# Designing an antibody against GTP cyclohydrolase 1 feedback regulatory protein

A glutamate on a helix of the target, GTP cyclohydrolase 1 feedback regulatory protein, is cradled by backbone hydrogen bonds from the starting antibody Fv. Beside it, a target lysine forms salt bridges with both the heavy chain (HC) and the light chain (LC).

Target sequence: MPYVLISTLIRLEIGPTIVGDEHSDVALMKELGATLHHRAGNPFKEWSVEDPPRIVLDKLEVLGYKLVGTTGIGQTAIWTLHKP

Starting design: VH: EVQLLESGGGLVQPGGSLRLSCAASGFTVSDYFMSWVRQAPGKGLEWVSSIGAKLGGKYYADSVKGRFTISRDNSKNTLYLQMNSLRAEDTAVYYCARDEYYSESEEKVDAVWGQGTTVTVSS VL: QAVLTQPASLSASPGASASLTCTLRSGISVDNYFIYWYQQKPGSPPQYLLRYFSDSNKQQGSGVPSRFSGSKDASANAGILLISGLQSEDEADYYCMIDLKNPSVFGGGTKLTVL

The two are predicted to dock like this:
Amino acid sequence: MPYVLISTLIRLEIGPTIVGDEHSDVALMKELGATLHHRAGNPFKEWSVEDPPRIVLDKLEVLGYKLVGTTGIGQTAIWTLHKP
Amino acid sequence: EVQLLESGGGLVQPGGSLRLSCAASGFTVSDYFMSWVRQAPGKGLEWVSSIGAKLGGKYYADSVKGRFTISRDNSKNTLYLQMNSLRAEDTAVYYCARDEYYSESEEKVDAVWGQGTTVTVSS
Amino acid sequence: QAVLTQPASLSASPGASASLTCTLRSGISVDNYFIYWYQQKPGSPPQYLLRYFSDSNKQQGSGVPSRFSGSKDASANAGILLISGLQSEDEADYYCMIDLKNPSVFGGGTKLTVL
């Protein structure tokens, strides 16, 4: 059962939104329009979209994902979704 | 067996219109990214347009934006390309293609291409 | 500058190896993209060969022999298609492709001749 985490800095009306990591389902990432990037200073790569998190959440709802929880860590908002 | 069959090509004058069709069998078109790719005589491949799977997002090359419209009819399992304001540089073989990816069950899903339909834009 | 650059032609002998390159333009890092490879023989539609992101994230097309493999040369900012044990039926046009953030982009293609 896949969980999906999305996150963004506190810019709720604009992107980018982080939608995956290097192990994420490529078909899902392509469906969301994401590209894999290596941000300077990070030892890892992540998938991101230019869509704001609201648009990403709407897309994930169409794909059958349900919101399980939300949290904030500093300037980062995180949403956790699950598809049964 | 997975198959794609393009139709609707032909000879058309500059400024004219054509609608290409791509009938799919062996799979459901709305489950996959579907694309139109063209190849001018003696030239390489050029991506034209794509439509996303369940979300159905539509994407166009700059060379065709505003003139071409991709769509699908899920009840007919058919992909379309409406081509308006045709120009001589649109002359090509047009291929319909299903993109490869892993399914949710991690099964391999290969890209599939049709045999193509020829569009000739000439006076 | 073209987004993807491929040499127009390459020749190699039967039984040898061919290394086909697909160079991304400055400002687009090969490390961030899946590189897709297609084979096209005269009079036929293209056929999918494989995609390569990393050694842990790659996929071979169904029925594509293992002598076809993908890799990347980060210093050259290029994707690479390696064909080992060349056979006469490998003579074809080879295209690379990347999925940018809408749209996809093909390279110009390389004509491989097996002499």

Numbering runs sequentially along each chain, not by an antibody scheme. All structures and binding effects here come from computation rather than measurement, so they may be mistaken.

## The rim and the contacts around target Lys30

What does HC E104Q, in CDR-H3, do to the starting design?

Predicted affinity is about the same. The glutamate has no steady partner, whereas the glutamine rests against target Met1 and hydrogen-bonds to its backbone. A chain terminus is often mobile, which may be why this contact adds little. The change is not kept.

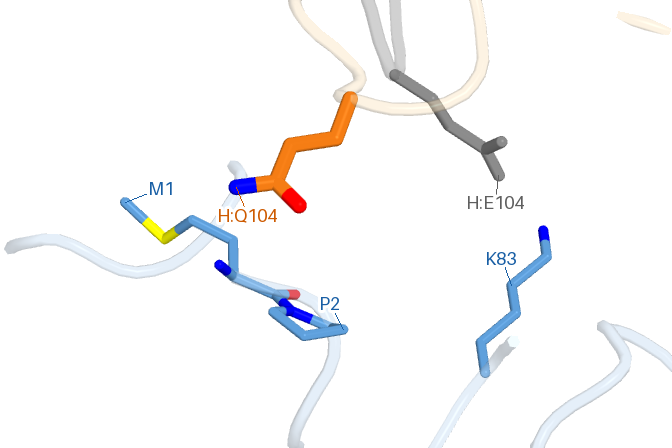
HC E104Q near target Met1, Pro2 and Lys83, with the old side chain gray, the new one orange and target residues blue. The close-ups each come from a single predicted structure, whose polar contacts are dashed; a bond that most other predictions lack is treated as absent in the text.

How does HC F33G, in CDR-H1, fare?

This design is a far poorer predicted binder and is dropped. HC Phe33 lies against target Lys30, and with glycine the complex cannot be modelled reliably. Removing the side chain altogether may both open a gap and loosen the loop.

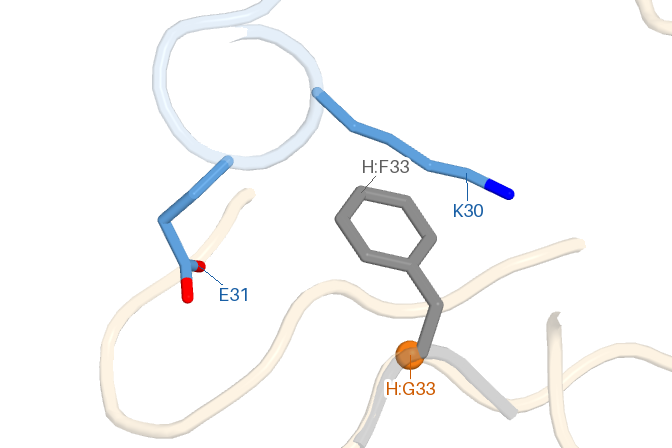
HC F33G, laid onto the earlier design's pose, with target Lys30 and Glu31.

What follows from LC L100H, in CDR-L3?

The change is computed to be roughly neutral. The leucine only grazes target Thr35 and the histidine finds no lasting contact, so little seems to be at stake here. HC Phe33 picks up contact with target Glu31, but the starting design remains the current lead.

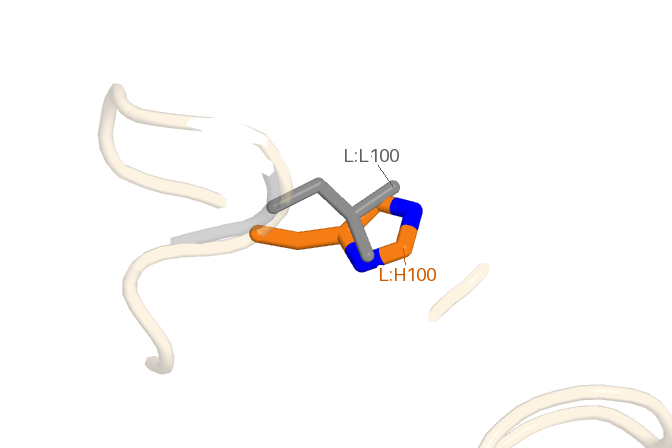
LC L100H, with no target residue close enough to be drawn.

What happens when HC G52T is combined with LC F53L/D99E?

Predicted affinity is higher, and this design becomes the current lead. In CDR-H2, HC Thr52 presses against target Glu31 and hydrogen-bonds to it, where glycine hardly reaches. In CDR-L3, the longer LC Glu99 keeps the salt bridge to target Lys30 and adds packing. In CDR-L2, LC Leu53 retains target Leu36 but, in this model, loses the phenylalanine's contacts with target Glu22 and Lys45. Elsewhere, LC Asp31 gains a hydrogen bond to target His38 and a salt bridge to target Lys45. No single change can be given the credit.

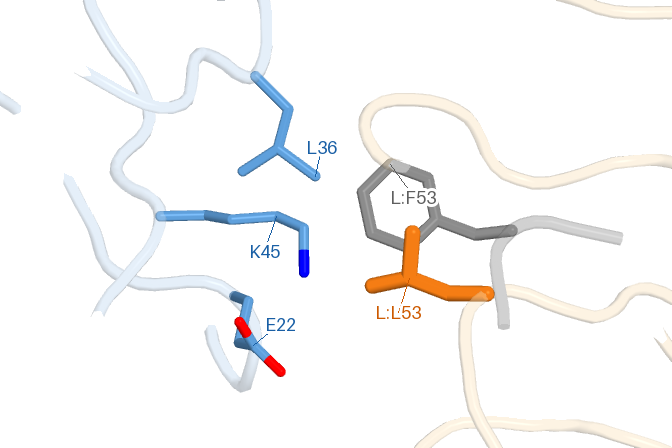
LC F53L with target Glu22, Leu36 and Lys45.

How does LC N102L, in CDR-L3, compare with the current lead?

It is computed to be unfavorable and is not kept. The asparagine hydrogen-bonds to the backbone of target Gly33, while leucine merely brushes that residue and target Lys30. Losing the polar amide probably outweighs a new salt bridge from LC Lys101 to target Glu50. LC Arg51 also loses contact with target Val26.

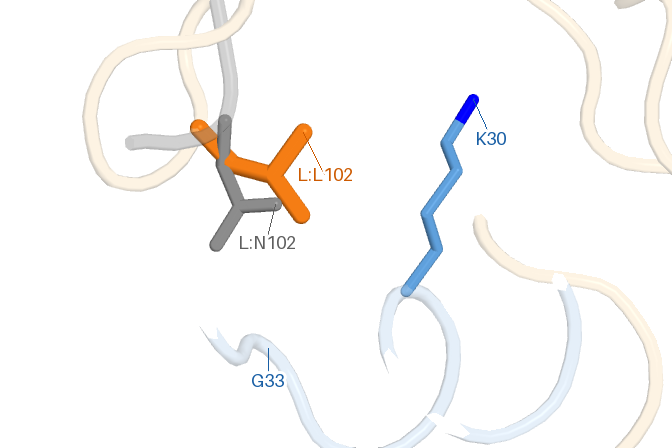
LC N102L with target Lys30 and Gly33.

What is the effect of HC F33L/A53V with LC K101H?

The result is a poorer predicted binder, so the current lead stays. HC Phe33 spans target Ala27, Lys30 and Glu31, but leucine reaches only the lysine. LC His101 largely gives up the original side chain's contact with target Thr35, while HC Val53 preserves the backbone hydrogen bond to target Glu31. Thinner packing is a plausible cause, though the changes are not separated.

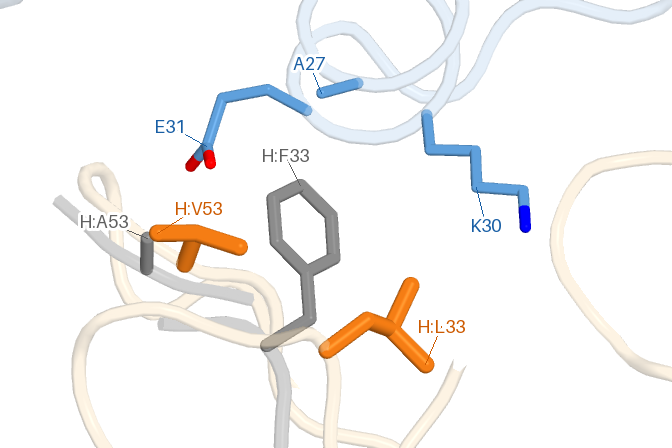
HC F33L/A53V with target Ala27, Lys30 and Glu31.

## The target's helices and the edge around its His38

What comes of HC L55S/S103I with LC N32L?

Predicted affinity is much lower, and the design, which yields no dependable structure, is discarded. In the current lead, HC Leu55 of CDR-H2 nestles among target Glu31, Lys59, Val62 and Leu63, whereas HC Ser103 and LC Asn32 only skim the target. Small, polar serine would cover that largely nonpolar patch poorly, making it a likely but unproven cause.

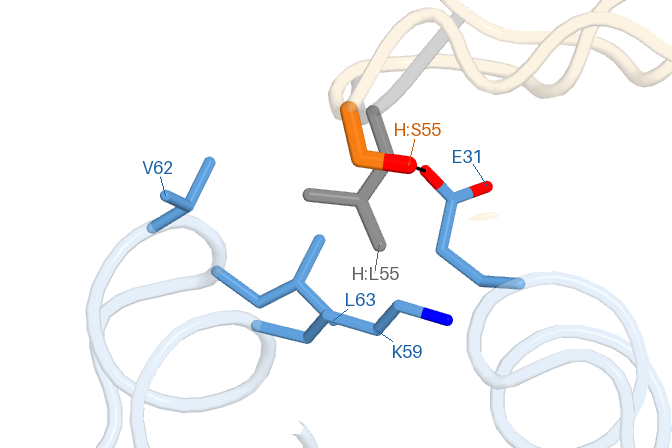
HC L55S with target Glu31, Lys59, Val62 and Leu63.

What does LC N32E, in CDR-L1, do alone?

It gives a better predicted binder and is carried forward. The asparagine makes only glancing contact with target Leu36, His37, His38 and Lys45. Glutamate settles against both histidines and hydrogen-bonds to the backbone of target His38. Its extra methylene probably brings a hydrogen-bond acceptor within reach.

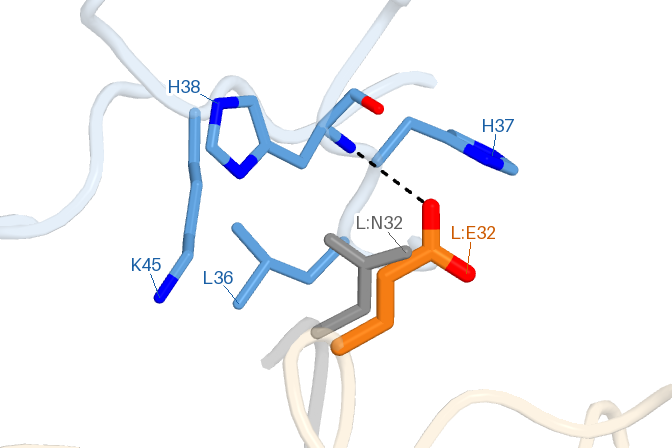
LC N32E with target Leu36, His37, His38 and Lys45.

## The heavy-chain loops along the target's Val26 to Glu31 helix

How does the design with HC V29I/K54I/Y101G perform?

The combination is computed to be favorable and becomes the current lead. HC position 29 stays off the target. HC Ile54 keeps the backbone bond to target Glu31 and offers target Leu63 a wholly nonpolar neighbor. HC position 101 still only grazes target Ala27, but HC Glu100 now meets target Val26 and Ala27, and HC Tyr102 also reaches that alanine. Glycine may let CDR-H3 fit the helix more closely, although this design does not isolate it.

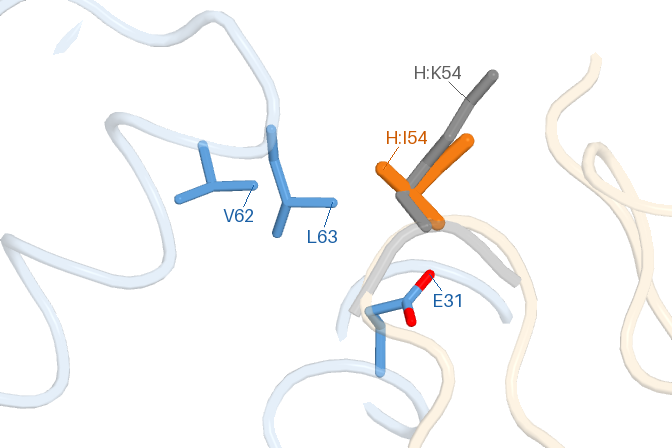
HC K54I with target Glu31, Val62 and Leu63.

What if HC G101S is then made in CDR-H3?

Predicted affinity is lower, so glycine stays. Serine has no steady target contact, and neighboring HC Glu100 loses its packing against target Val26, Ala27 and Lys30. HC Asp99 regains its original salt bridge to that lysine without making up the loss. As with tyrosine, a side chain here seems to hinder the loop shape that glycine allows.

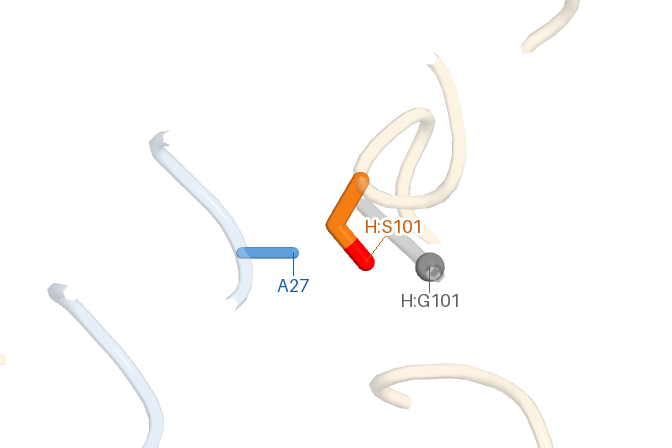
HC G101S with target Ala27.

Where does HC F33T/E104D with LC Y33F leave the design?

Predicted affinity is essentially unchanged, and the current lead is retained. HC position 104 and LC position 33 have no steady target contact before or after. HC Thr33 scarcely reaches target Lys30, LC Glu99 loses packing there, and HC Ala53 loses its backbone bond to target Glu31. These losses do not explain the even result, which suggests that HC position 33 need not be aromatic in this setting.

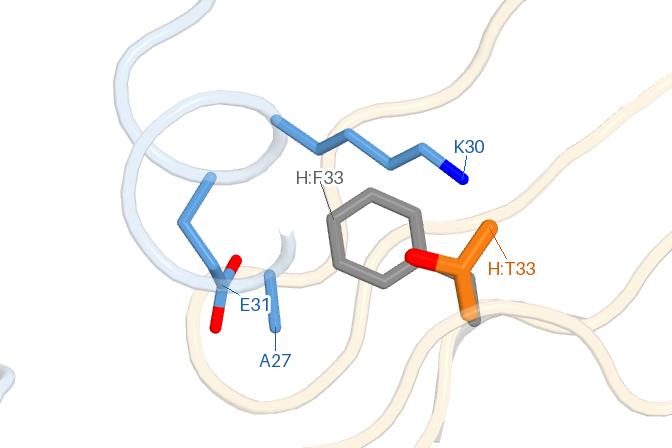
HC F33T with target Ala27, Lys30 and Glu31.

How does HC L55Q/Y102V with LC S54H turn out?

It is computed to be strongly unfavorable and is set aside, with no trustworthy model of the complex. Glutamine puts a polar amide where HC Leu55 meets target Val62 and Leu63. Valine lacks both the ring that HC Tyr102 lays across target Ala27, Leu28 and Glu31 and the hydroxyl for bonding to that glutamate. Either could matter, while LC Ser54, which just brushes target Glu22, has less contact to lose.

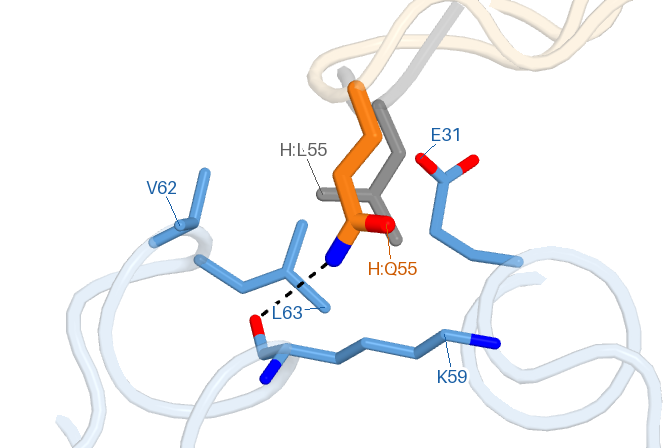
HC L55Q with target Glu31, Lys59, Val62 and Leu63.

What about HC L55H/Y102L with LC D31P?

This is a much poorer predicted binder and is not adopted. HC His55 keeps the leucine's contacts and even adds hydrogen bonds to target Glu31 and the backbone of target Lys59. However, HC Leu102 loses target Leu28 and the hydrogen bond to target Glu31. LC Pro31, lacking both a charge and a backbone NH, forfeits the aspartate's bonds to target His38 and Lys45. HC Thr52 and LC Glu32 also lose hydrogen bonds, so the damage appears spread across both chains.

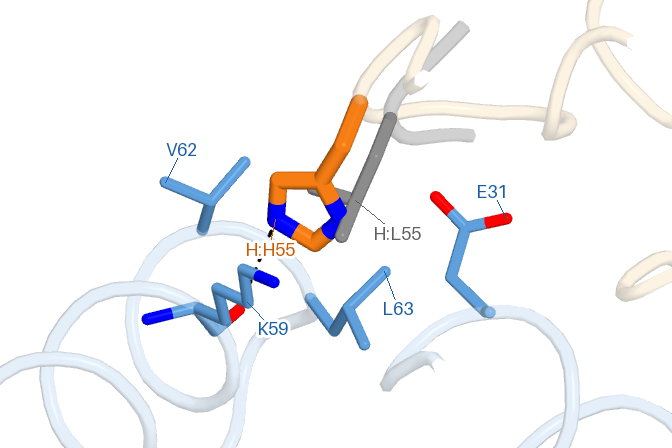
HC L55H with target Glu31, Lys59, Val62 and Leu63.

What results from HC I54R/E100N with LC S56Q?

Predicted affinity is lower, and the current lead stands. HC Asn100 replaces a salt bridge to target Lys30 with a hydrogen bond, and its packing shrinks to target Ala27. HC Arg54 keeps the isoleucine's contacts, while LC Gln56 loses faint ones with target Glu22 and His23. The shorter, uncharged asparagine is a reasonable suspect, even though HC Asp99 again pairs with the lysine.

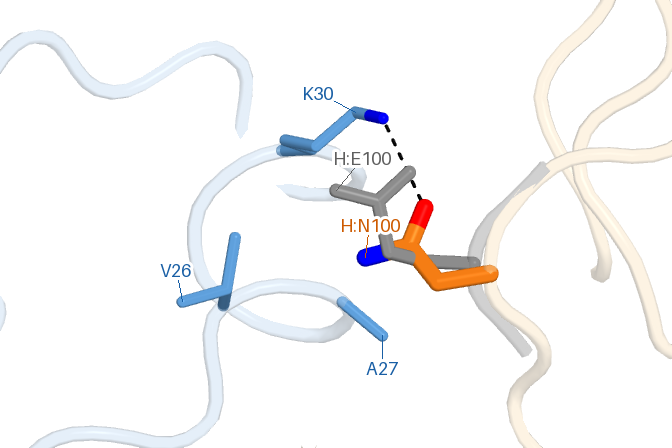
HC E100N with target Val26, Ala27 and Lys30.

## The light chain over target Leu36 and His37

How does HC A53K with LC E32I/L53M compare?

The design is computed to be highly unfavorable and is dropped. LC Ile32 lies against target Leu36, His37 and His38, but its side chain cannot form the glutamate's hydrogen bond. LC Met53 holds only target Leu36, whereas leucine in the current lead also reaches target Glu22. HC Lys53 keeps its backbone bond, yet HC Glu100 loses its packing on the helix. Any of these losses may contribute.

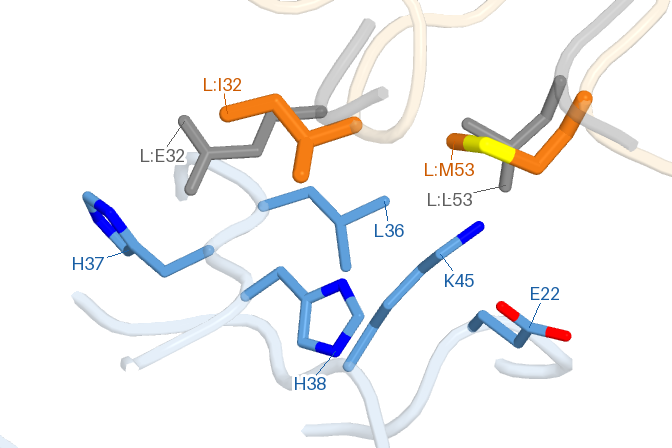
LC E32I/L53M with target Glu22, Leu36, His37, His38 and Lys45.

What does LC L53I/S56T/K101S do?

It produces a far poorer predicted binder, and none of it is kept. LC Ile53 and Thr56 both lose touch with target Glu22, and the short LC Ser101 hardly reaches target Thr35. HC Glu100 also slips from target Val26 and Ala27, and HC Tyr102 from target Leu28. Modest light-chain changes may together shift how the whole Fv sits.

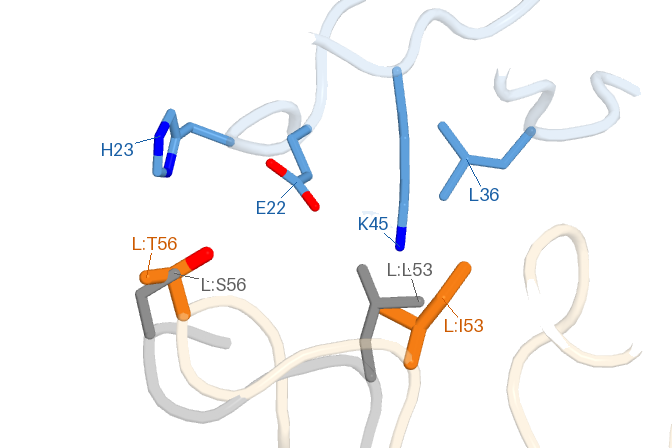
LC L53I/S56T with target Glu22, His23, Leu36 and Lys45.

What is the outcome of HC S105G with LC E32N/E99D?

Predicted affinity is far lower, leaving the current lead in place. The light-chain changes restore starting residues. Here LC Asn32 still bonds to the backbone of target His38, and LC Asp99 still pairs with target Lys30, but packing against target His37 and Lys30 disappears. Side-chain length therefore seems to matter, though HC Gly105, which stays off the target, might also loosen CDR-H3.

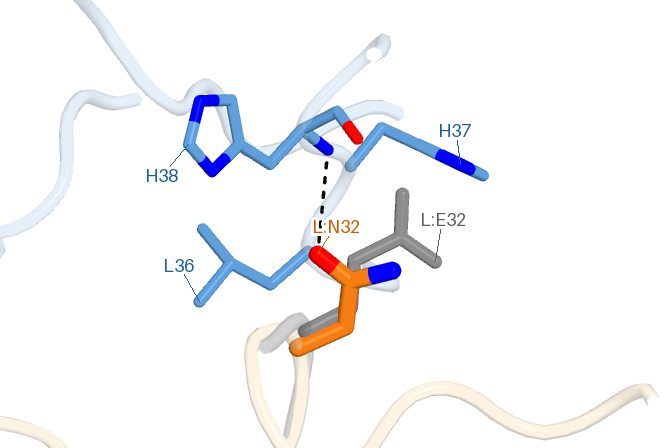
LC E32N with target Leu36, His37 and His38.

## The whole interface

The best design overall carries HC V29I/G52T/K54I/Y101G and LC N32E/F53L/D99E. It is a far better predicted binder than the start, and its interface is modelled with moderate confidence.

Final design: VH: EVQLLESGGGLVQPGGSLRLSCAASGFTISDYFMSWVRQAPGKGLEWVSSITAILGGKYYADSVKGRFTISRDNSKNTLYLQMNSLRAEDTAVYYCARDEGYSESEEKVDAVWGQGTTVTVSS VL: QAVLTQPASLSASPGASASLTCTLRSGISVDEYFIYWYQQKPGSPPQYLLRYLSDSNKQQGSGVPSRFSGSKDASANAGILLISGLQSEDEADYYCMIELKNPSVFGGGTKLTVL

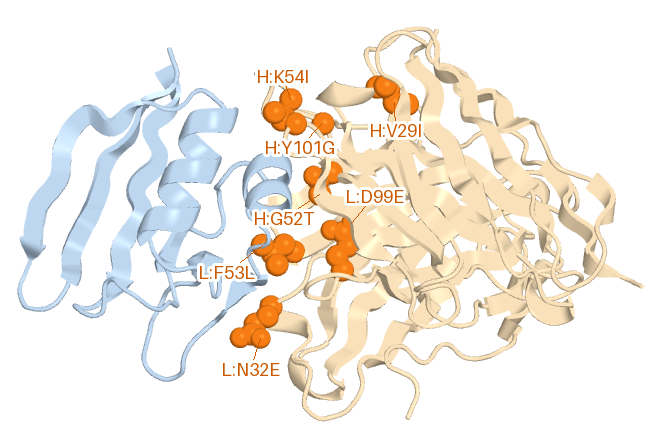
The whole final complex, with the target pale blue, the binder pale orange and side chains that differ from the start as orange spheres.

The predictions favor a binder that surrounds target Lys30 and Glu31. The lysine suits long acidic side chains that pack as well as pair, as HC Glu100 and LC Glu99 do. The glutamate takes hydrogen bonds from the CDR-H2 backbone, HC Thr52 and HC Tyr102. Nearby, nonpolar HC Ile54 and Leu55 cover the patch around target Leu63, and glycine at HC position 101 appears to let its neighbors reach target Val26 and Ala27.

On the light chain, the models favor acidic Asp31 and Glu32 facing target His37, His38 and Lys45, along with LC Leu53 over target Leu36 and a hydrogen-bonding LC Asn102. LC Phe34 covers target Val26 and Trp47 but is never varied.

The predictions argue against glycine at HC position 33, serine at HC position 101 and leucine at LC position 102. Less directly, since the changes come in groups, they disfavor polar replacements for HC Leu55, aliphatic replacements for HC Tyr102 and shortening the interface glutamates.